The binding site on this TnpV protein from Bacillota poses a mixed chemical problem. Its largely helical surface sets hydrophobic side chains among small polar groups and charges, so a binder has to cover the former without stranding the latter away from water. The binder here is a nanobody, with three variable loops (CDR1 to CDR3) on a supporting framework. All structures and outcomes are computed rather than measured, with each change judged from a predicted interface.

Target sequence: MSKIDVSYTEIDGVNIPNIQISNNSEDDRPLGKYGRMAMEYLKEQNPQRYMILKMDGTLMATMHWVQEKAVEKIEHITQQMLKSDPMPNTEDIMEKTRHMNSLRSAAEEIVLNELIYKVR

Starting nanobody: QLQLVESGGGLVQPGGSLRLSCEASGFTVSSYLMYWYRQAPGKQRELVAFIVGRGITYYADSVKGRFTISRDNAKNTVYLQMNSLRPEDTAIYYCVTVDYSGSIRIRYWGKGTPVTVSS

The two are predicted to dock like this:
């Protein structure tokens, strides 16, 4: 597999890599929940940047990157919260589920506020 | 029936303080993620603070050090203590929680309590 030398285009004060590596399979994969949310937010809040990324072919790679970072941050934050607020020692499966759901929802809210819905 | 009722908003001078209350019914606040959001005129809703679990808290950078979220489990009530208020804190403040219906995540919003910080 050949690598493409990476070059960059500055858009709105952000350097965006001009990526054309392995586009045949990675760009075709389904975009995850957070990538879709980030794409919708970008389209609504900065339509010029959305169109630039779409026309130069880097939109999907960028949105997949956001998806992967969101998942990583949510998992990291959830694990840190579990250290402070461990799983309850109970046989009640519903109580355990509510505990995990509440911590994961909290982690997700942080990631949405800090990564997904941030003006750049 | 899950309900959230906010109160405690009003008009206050810069540098002043307010305490918002959110009385919940239909669920136990200590078992749920509880938030405060706000929406200023012409702006999108933004997260202010949340409390979850045994008291894990989070604050947006814009309010950190000035606002404190807390809850009183006996009253099933969440509070937002707002100190050192600034004109940019002017907004409608909403109490929010999340519940699940099967695999579907549903956010529940109160009707909001307005806060105006003005000379």

Each variant is made from the baseline, the best design so far. Substitutions always refer to the nanobody.

## Variant 1: V52A, V98S, Y100F

V52 in CDR2 rests on target S102 and L103. In CDR3, V98 grazes target S105, while Y100 hydrogen-bonds to that serine and lies against target N101. The prediction for these substitutions is that binding goes down. No reliable pose emerges, so contacts cannot explain the loss.

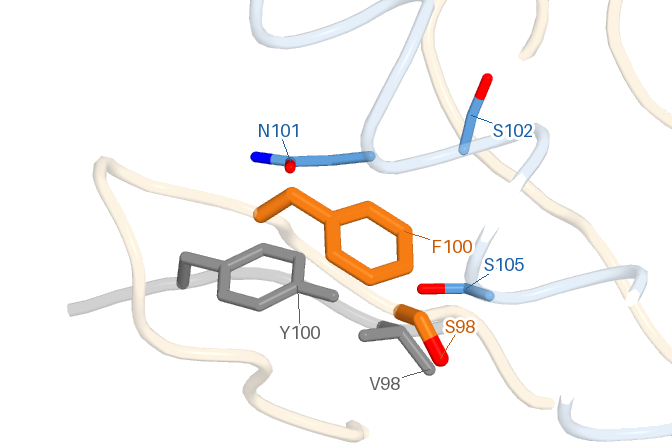
Y100F and V98S, overlaid on the earlier pose near target N101, S102 and S105, with old side chains gray, new ones orange and target residues blue. Throughout, dashed lines are the polar contacts of just the one model drawn; only those that persist from model to model count as bonds in the text.

## Variant 2: R54W, Y100Q

R54 in CDR2 meets target D85 through packing and a backbone hydrogen bond, and Y100 contacts target N101 and S105. The model says this pair greatly weakens the interface. The binder cannot be placed with confidence, leaving the cause open.

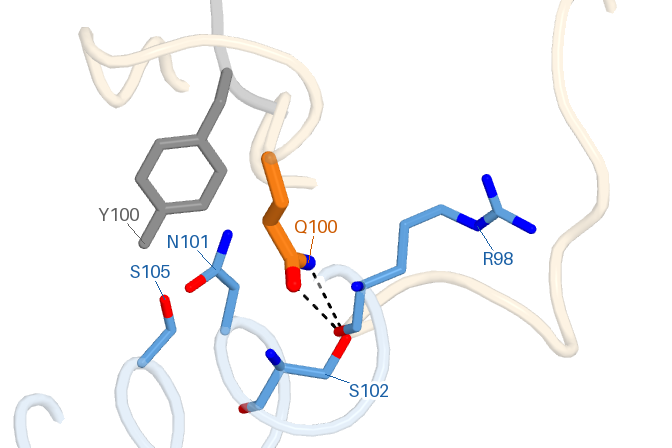
Y100Q beside target R98, N101, S102 and S105.

## Variant 3: L33A, R54K

L33 in CDR1 covers target S105 and A106, while R54 holds target D85. Next to the baseline, this variant is predicted to bind better, and both substitutions carry forward.

K54 keeps the arginine's contacts, and A33 only brushes the helix. Binder Y35 trades its hydrogen bond to target E109 for bonds to target S105 and the A106 backbone, while binder Y100 loses its bond to that serine. The smaller alanine may make room for this rearrangement.

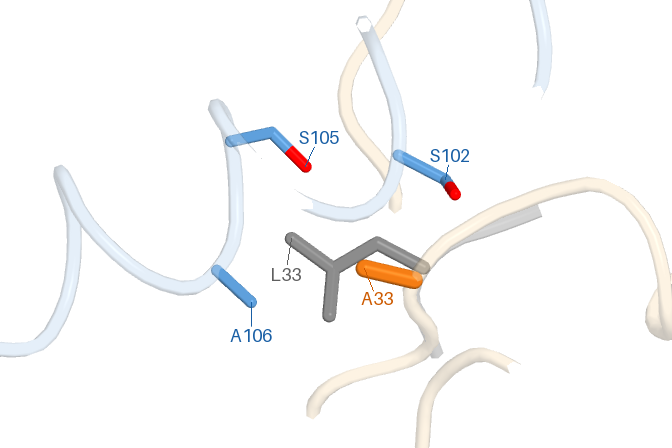
L33A beside target S102, S105 and A106.

## Variant 4: A33I, K54G, Y100F

A33 skims target S102, S105 and A106, and K54 holds target D85. Y100 now lies on target N101 and S105 and hydrogen-bonds to E108. The substitutions yield a variant expected to associate more readily, and it becomes the baseline.

The pose shifts: I33 settles on target S102 and L103, F100 covers target R98, N101 and S102, and G54 just reaches target D85. Binder Y35 loses its recent hydrogen bonds, while Y58 gains one to target N113. Better nonpolar packing is a plausible reason, though no single substitution can take the credit.

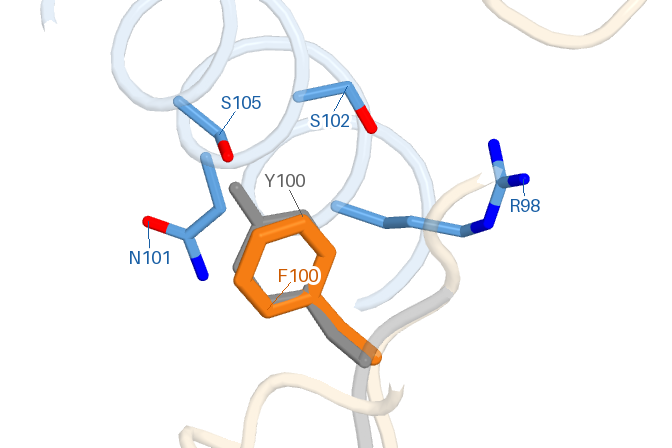
Y100F near target R98, N101, S102 and S105, with the old binder overlaid on the new pose.

## Variant 5: I56T, F100Y, I104S

I56 in CDR2 leans on target S84, F100 covers target R98, N101 and S102, and I104 has no lasting contact. The substitutions severely compromise predicted affinity. T56 and Y100 hydrogen-bond to target S84 and S105 respectively, but Y100 leaves target R98 and Y35 leaves target A106. The added bonds apparently do not repay the lost packing.

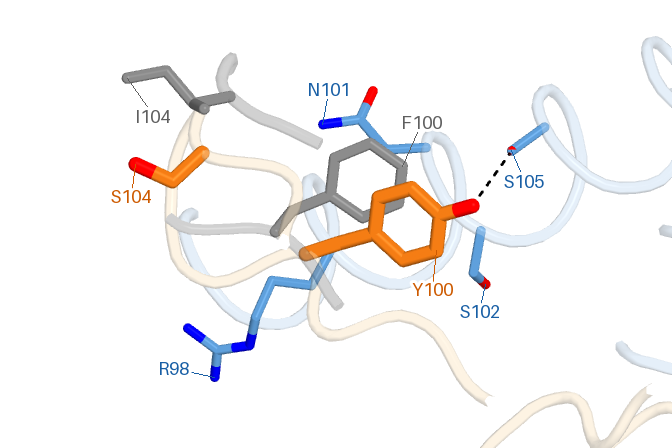
F100Y and I104S with target R98, N101, S102 and S105.

## Variant 6: G54N, Y58V

G54 grazes target D85. Y58 in CDR2 lies against target I110 and E114 and hydrogen-bonds to N113 and E114. The pair is computed to be unfavorable for binding. N54 bonds to the target S84 backbone and meets D85, but V58 retains only target I110. Losing the tyrosine's reach and hydroxyl probably outweighs the gains.

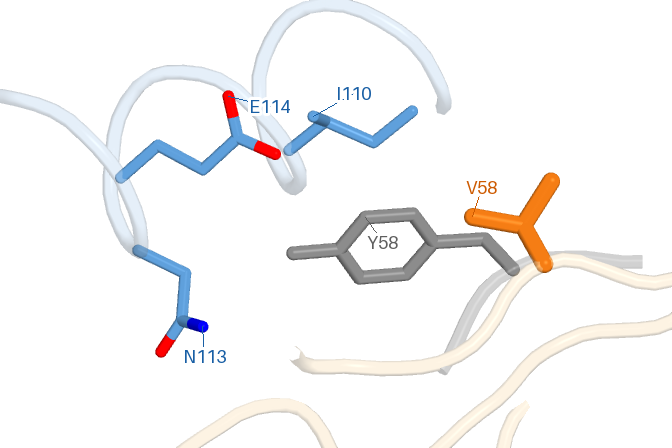
Y58V beside target I110, N113 and E114.

## Variant 7: I56S, F100E, R105K

I56 touches target S84, and F100 spans target R98, N101 and S102. R105 in CDR3 hydrogen-bonds to target S105 and forms a salt bridge with E108. Here predicted binding is sharply down. S56 and E100 bond to target S84 and S105 respectively, and K105 keeps the salt bridge alone. E100 packs only against target N101, suggesting that a carboxylate replaces the ring poorly.

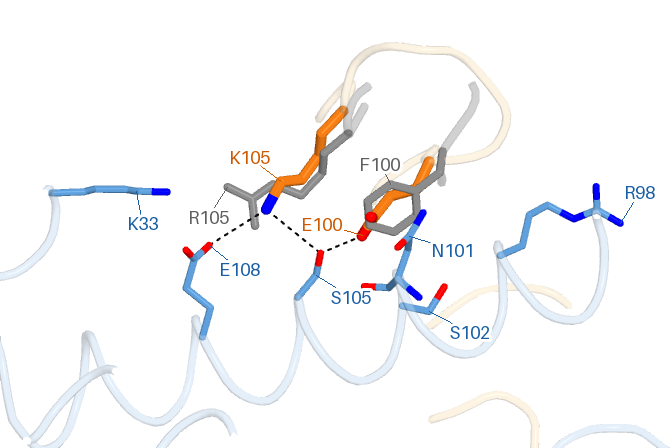
F100E and R105K with target K33, R98, N101, S102, S105 and E108.

## Variant 8: V52T, S103G

V52 now rests against target D85, while S103 in CDR3 has no steady partner. The model says the interface stays about as strong, so the baseline is retained. T52 hydrogen-bonds to target D85, and G103 remains unengaged. The new bond may only offset the cost of taking a hydroxyl out of water.

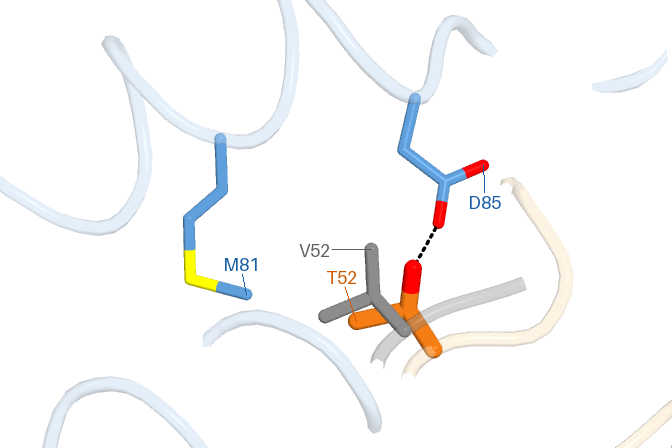
V52T beside target M81 and D85.

## Variant 9: I33M, G54R, F100Y

I33 sits on target S102 and L103, G54 by target D85, and F100 over target R98, N101 and S102. Compared with the baseline, this variant is predicted to bind far worse. Its pose is too uncertain to show which substitution is responsible.

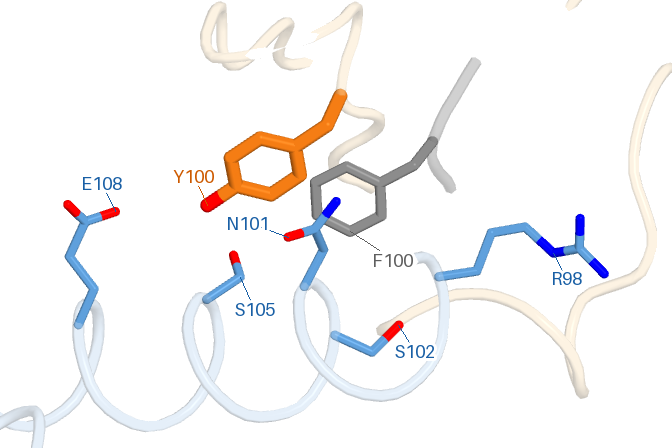
F100Y with target R98, N101, S102, S105 and E108.

## Variant 10: S31A, F50Y, Y58F

S31 in CDR1 brushes target R98, F50 in CDR2 covers target M81, A106 and I110, and Y58 bonds to target N113 and E114. The variant is expected to associate much less readily. There is no dependable pose, but chemistry suggests two costs: adding a hydroxyl at a hydrophobic patch and removing one from polar partners.

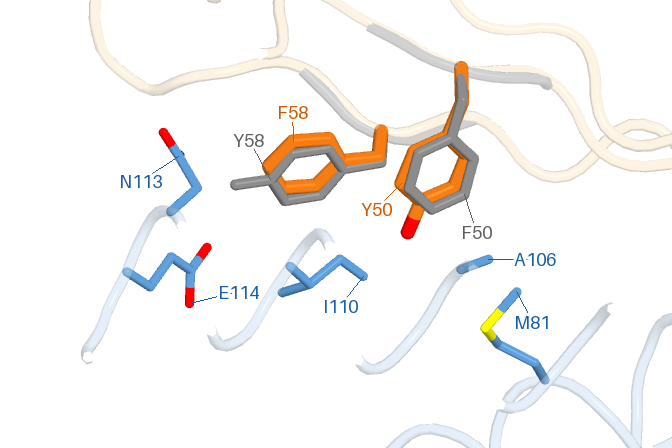
F50Y and Y58F, overlaid on the earlier pose near target M81, A106, I110, N113 and E114.

## Variant 11: Y32H, F100Y

Y32 in CDR1 lightly contacts target R98, which F100 covers along with N101 and S102. These substitutions greatly reduce modelled affinity. No trustworthy pose explains why, although every return to Y100 so far has accompanied a large loss.

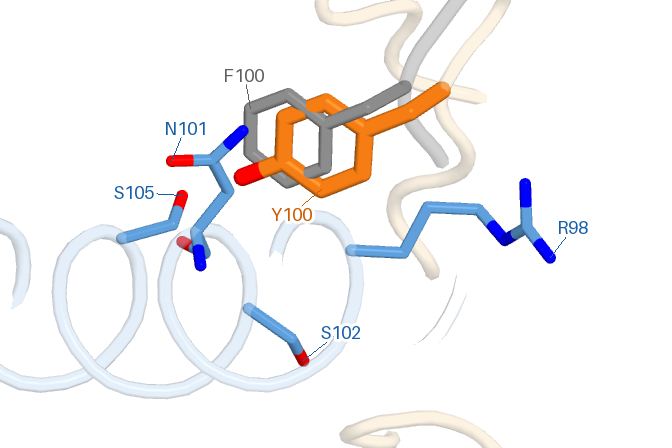
F100Y beside target R98, N101, S102 and S105.

## Variant 12: I33P, G102I

I33 presses on target S102 and L103, and G102 in CDR3 skims target N101. The pair is predicted to be strongly unfavorable for binding. P33 only grazes target S102, I102 finds no steady partner, and binder R105 loses its bond to target S105. Besides reducing packing, adding proline and removing glycine may constrain the loops unhelpfully.

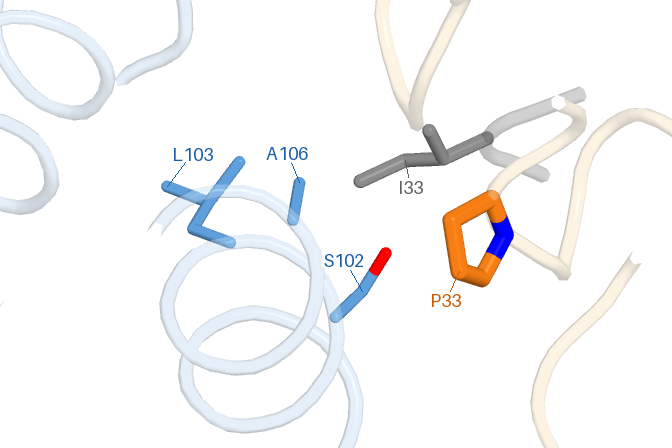
I33P beside target S102, L103 and A106.

## Variant 13: G54R, V98N, F100G

G54 lightly touches target D85, V98 brushes target R98 and S105, and F100 covers target R98, N101 and S102. The computed call is that binding falls steeply. The pose is unresolved, but glycine has no side chain to replace the ring's packing, which is one likely cost.

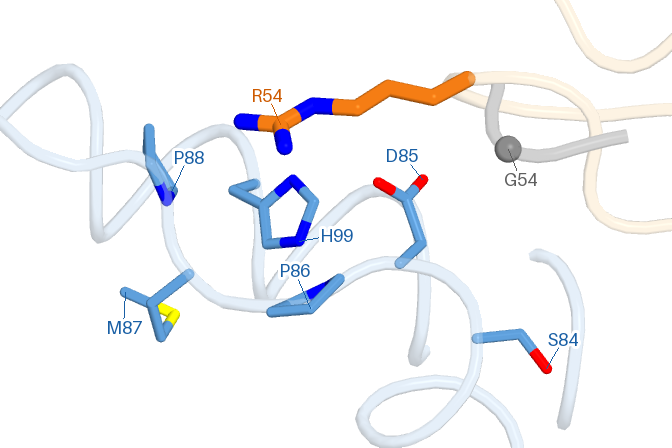
G54R with target S84, D85, P86, M87, P88 and H99.

## Variant 14: Y32Q, F100Q, R105Q

Y32 grazes target R98, F100 spans target R98, N101 and S102, and R105 engages target S105 and E108. According to the model, the interface becomes much weaker. Q32 loses steady contact, Q100 keeps only target N101, and Q105 bonds to target S105 but cannot form a salt bridge. Lost packing and lost charge pairing probably both contribute.

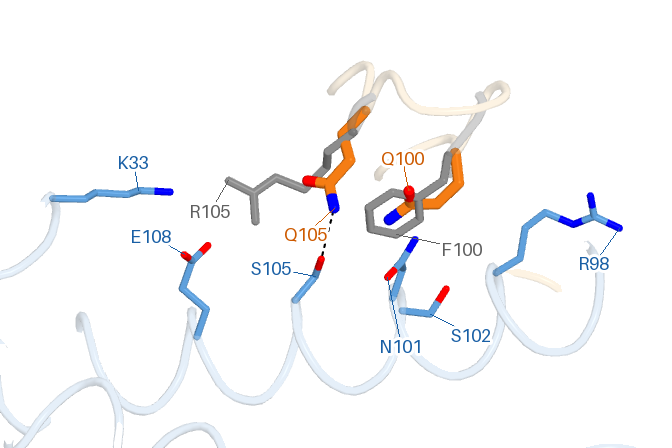
F100Q and R105Q with target K33, R98, N101, S102, S105 and E108.

## Variant 15: Y58N, R105K

Y58 reaches target I110, N113 and E114, while R105 bonds to target S105 and E108 near the like-charged K33. Beside the baseline, this variant binds far worse in the prediction. K105 preserves both bonds, whereas N58 keeps only the packing against target I110. As with valine, the shorter side chain seems unable to reach the tyrosine's polar partners.

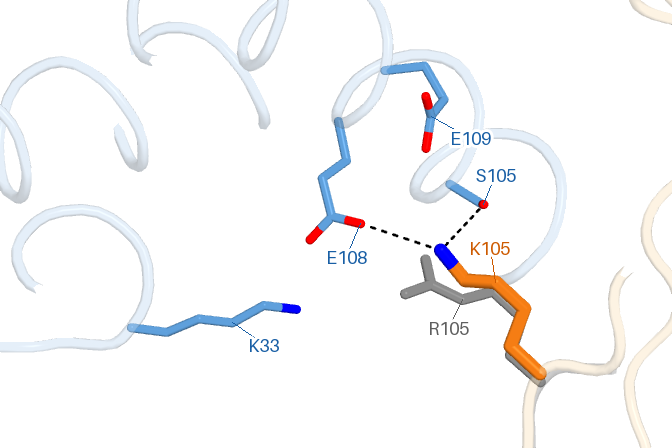
R105K beside target K33, S105, E108 and E109.

## Variant 16: V52T, I56T

V52 and I56 present hydrocarbon to target D85 and S84 respectively. This variant is expected to associate more readily, and it becomes the baseline.

T52 keeps the packing against target D85 and adds a hydrogen bond, while T56 bonds to both target S84 and D85. Threonine is branched like the residues it replaces, but its hydroxyl suits these polar partners. V52T appeared in a neutral variant and I56T in a much poorer one, so the two may cooperate, or their earlier companions may have masked a benefit.

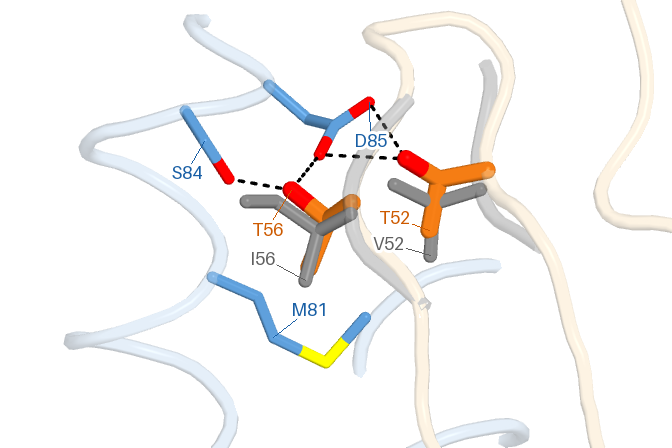
V52T and I56T beside target M81, S84 and D85.

## Variant 17: Y58K, F100R

Y58 contacts target I110, N113 and E114, and F100 now lies over target N101, S102 and S105. The substitutions badly compromise predicted affinity. No firm pose results, but flexible cations plausibly fit these surfaces less well than flat rings.

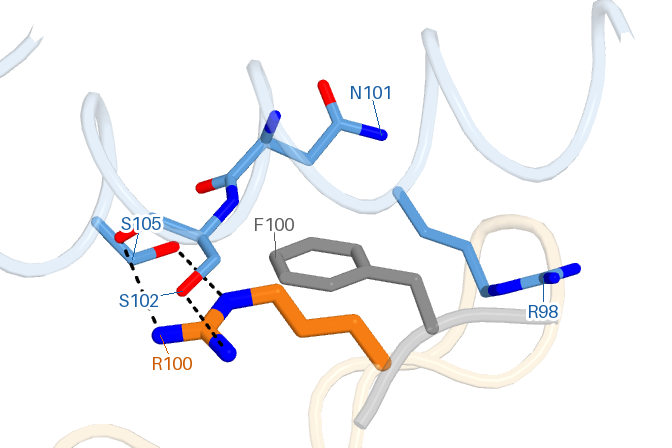
F100R beside target R98, N101, S102 and S105.

## Variant 18: I33A, G54R

I33 rests on target S102 and L103, and G54 now makes a backbone hydrogen bond to target D85. The pair is modelled as highly unfavorable for binding.

R54 gains a salt bridge with target D85 and a bond to the P86 backbone. However, A33 barely reaches target S102, T52 and T56 each lose a contact with target D85, and Y58 loses its bond to target N113. Alanine at position 33 was part of an earlier gain, so its value probably depends on the pose and its neighbors.

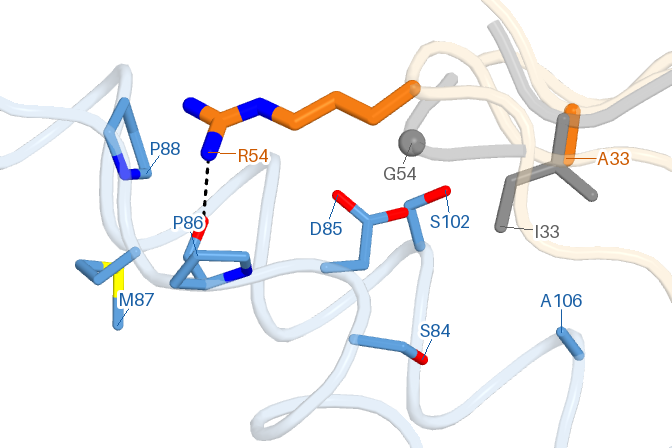
G54R and I33A with target S84, D85, P86, S102 and A106.

## The resulting design

Variant 16 is the best overall and is predicted to bind far better than the start, with a confidently modelled interface. It carries L33I, V52T, R54G, I56T and Y100F.

Final nanobody: QLQLVESGGGLVQPGGSLRLSCEASGFTVSSYIMYWYRQAPGKQRELVAFITGGGTTYYADSVKGRFTISRDNAKNTVYLQMNSLRPEDTAIYYCVTVDFSGSIRIRYWGKGTPVTVSS

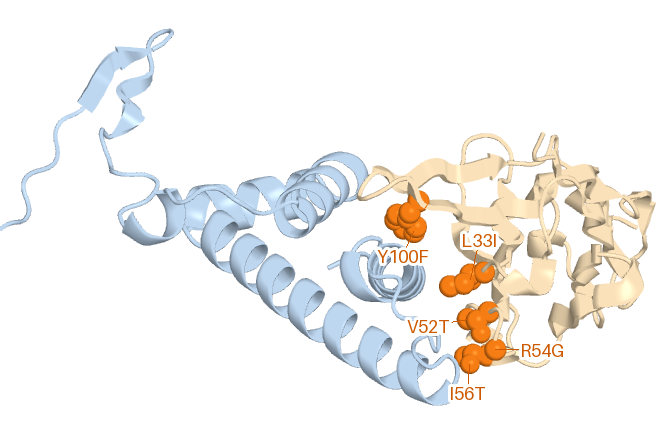
The whole final complex, with the target pale blue, the binder pale orange and side chains that differ from the start as orange spheres.

## What the target asks of a binder

Because substitutions came in groups, preferences at single positions are inferences. The predictions favor nonpolar packing along the helices: I33 on target S102 and L103, F50 on target M81, A106 and I110, and F100 on target N101, S102 and S105. Near target S84 and D85, they favor threonines at binder positions 52 and 56 together, with glycine at 54.

Binder position 58 appears to need tyrosine, whose ring meets target I110 while its hydroxyl reaches N113 and E114. The favored design also pairs binder R105 with target E108, R107 with target E109, and D99 with target R98, although the last two were never varied.

The predictions argue against shrinking I33 in this pose, placing polar or charged residues at position 100, and removing the reach or hydroxyl of Y58. They also discourage gaining a hydrogen bond or salt bridge at the expense of the packing around it.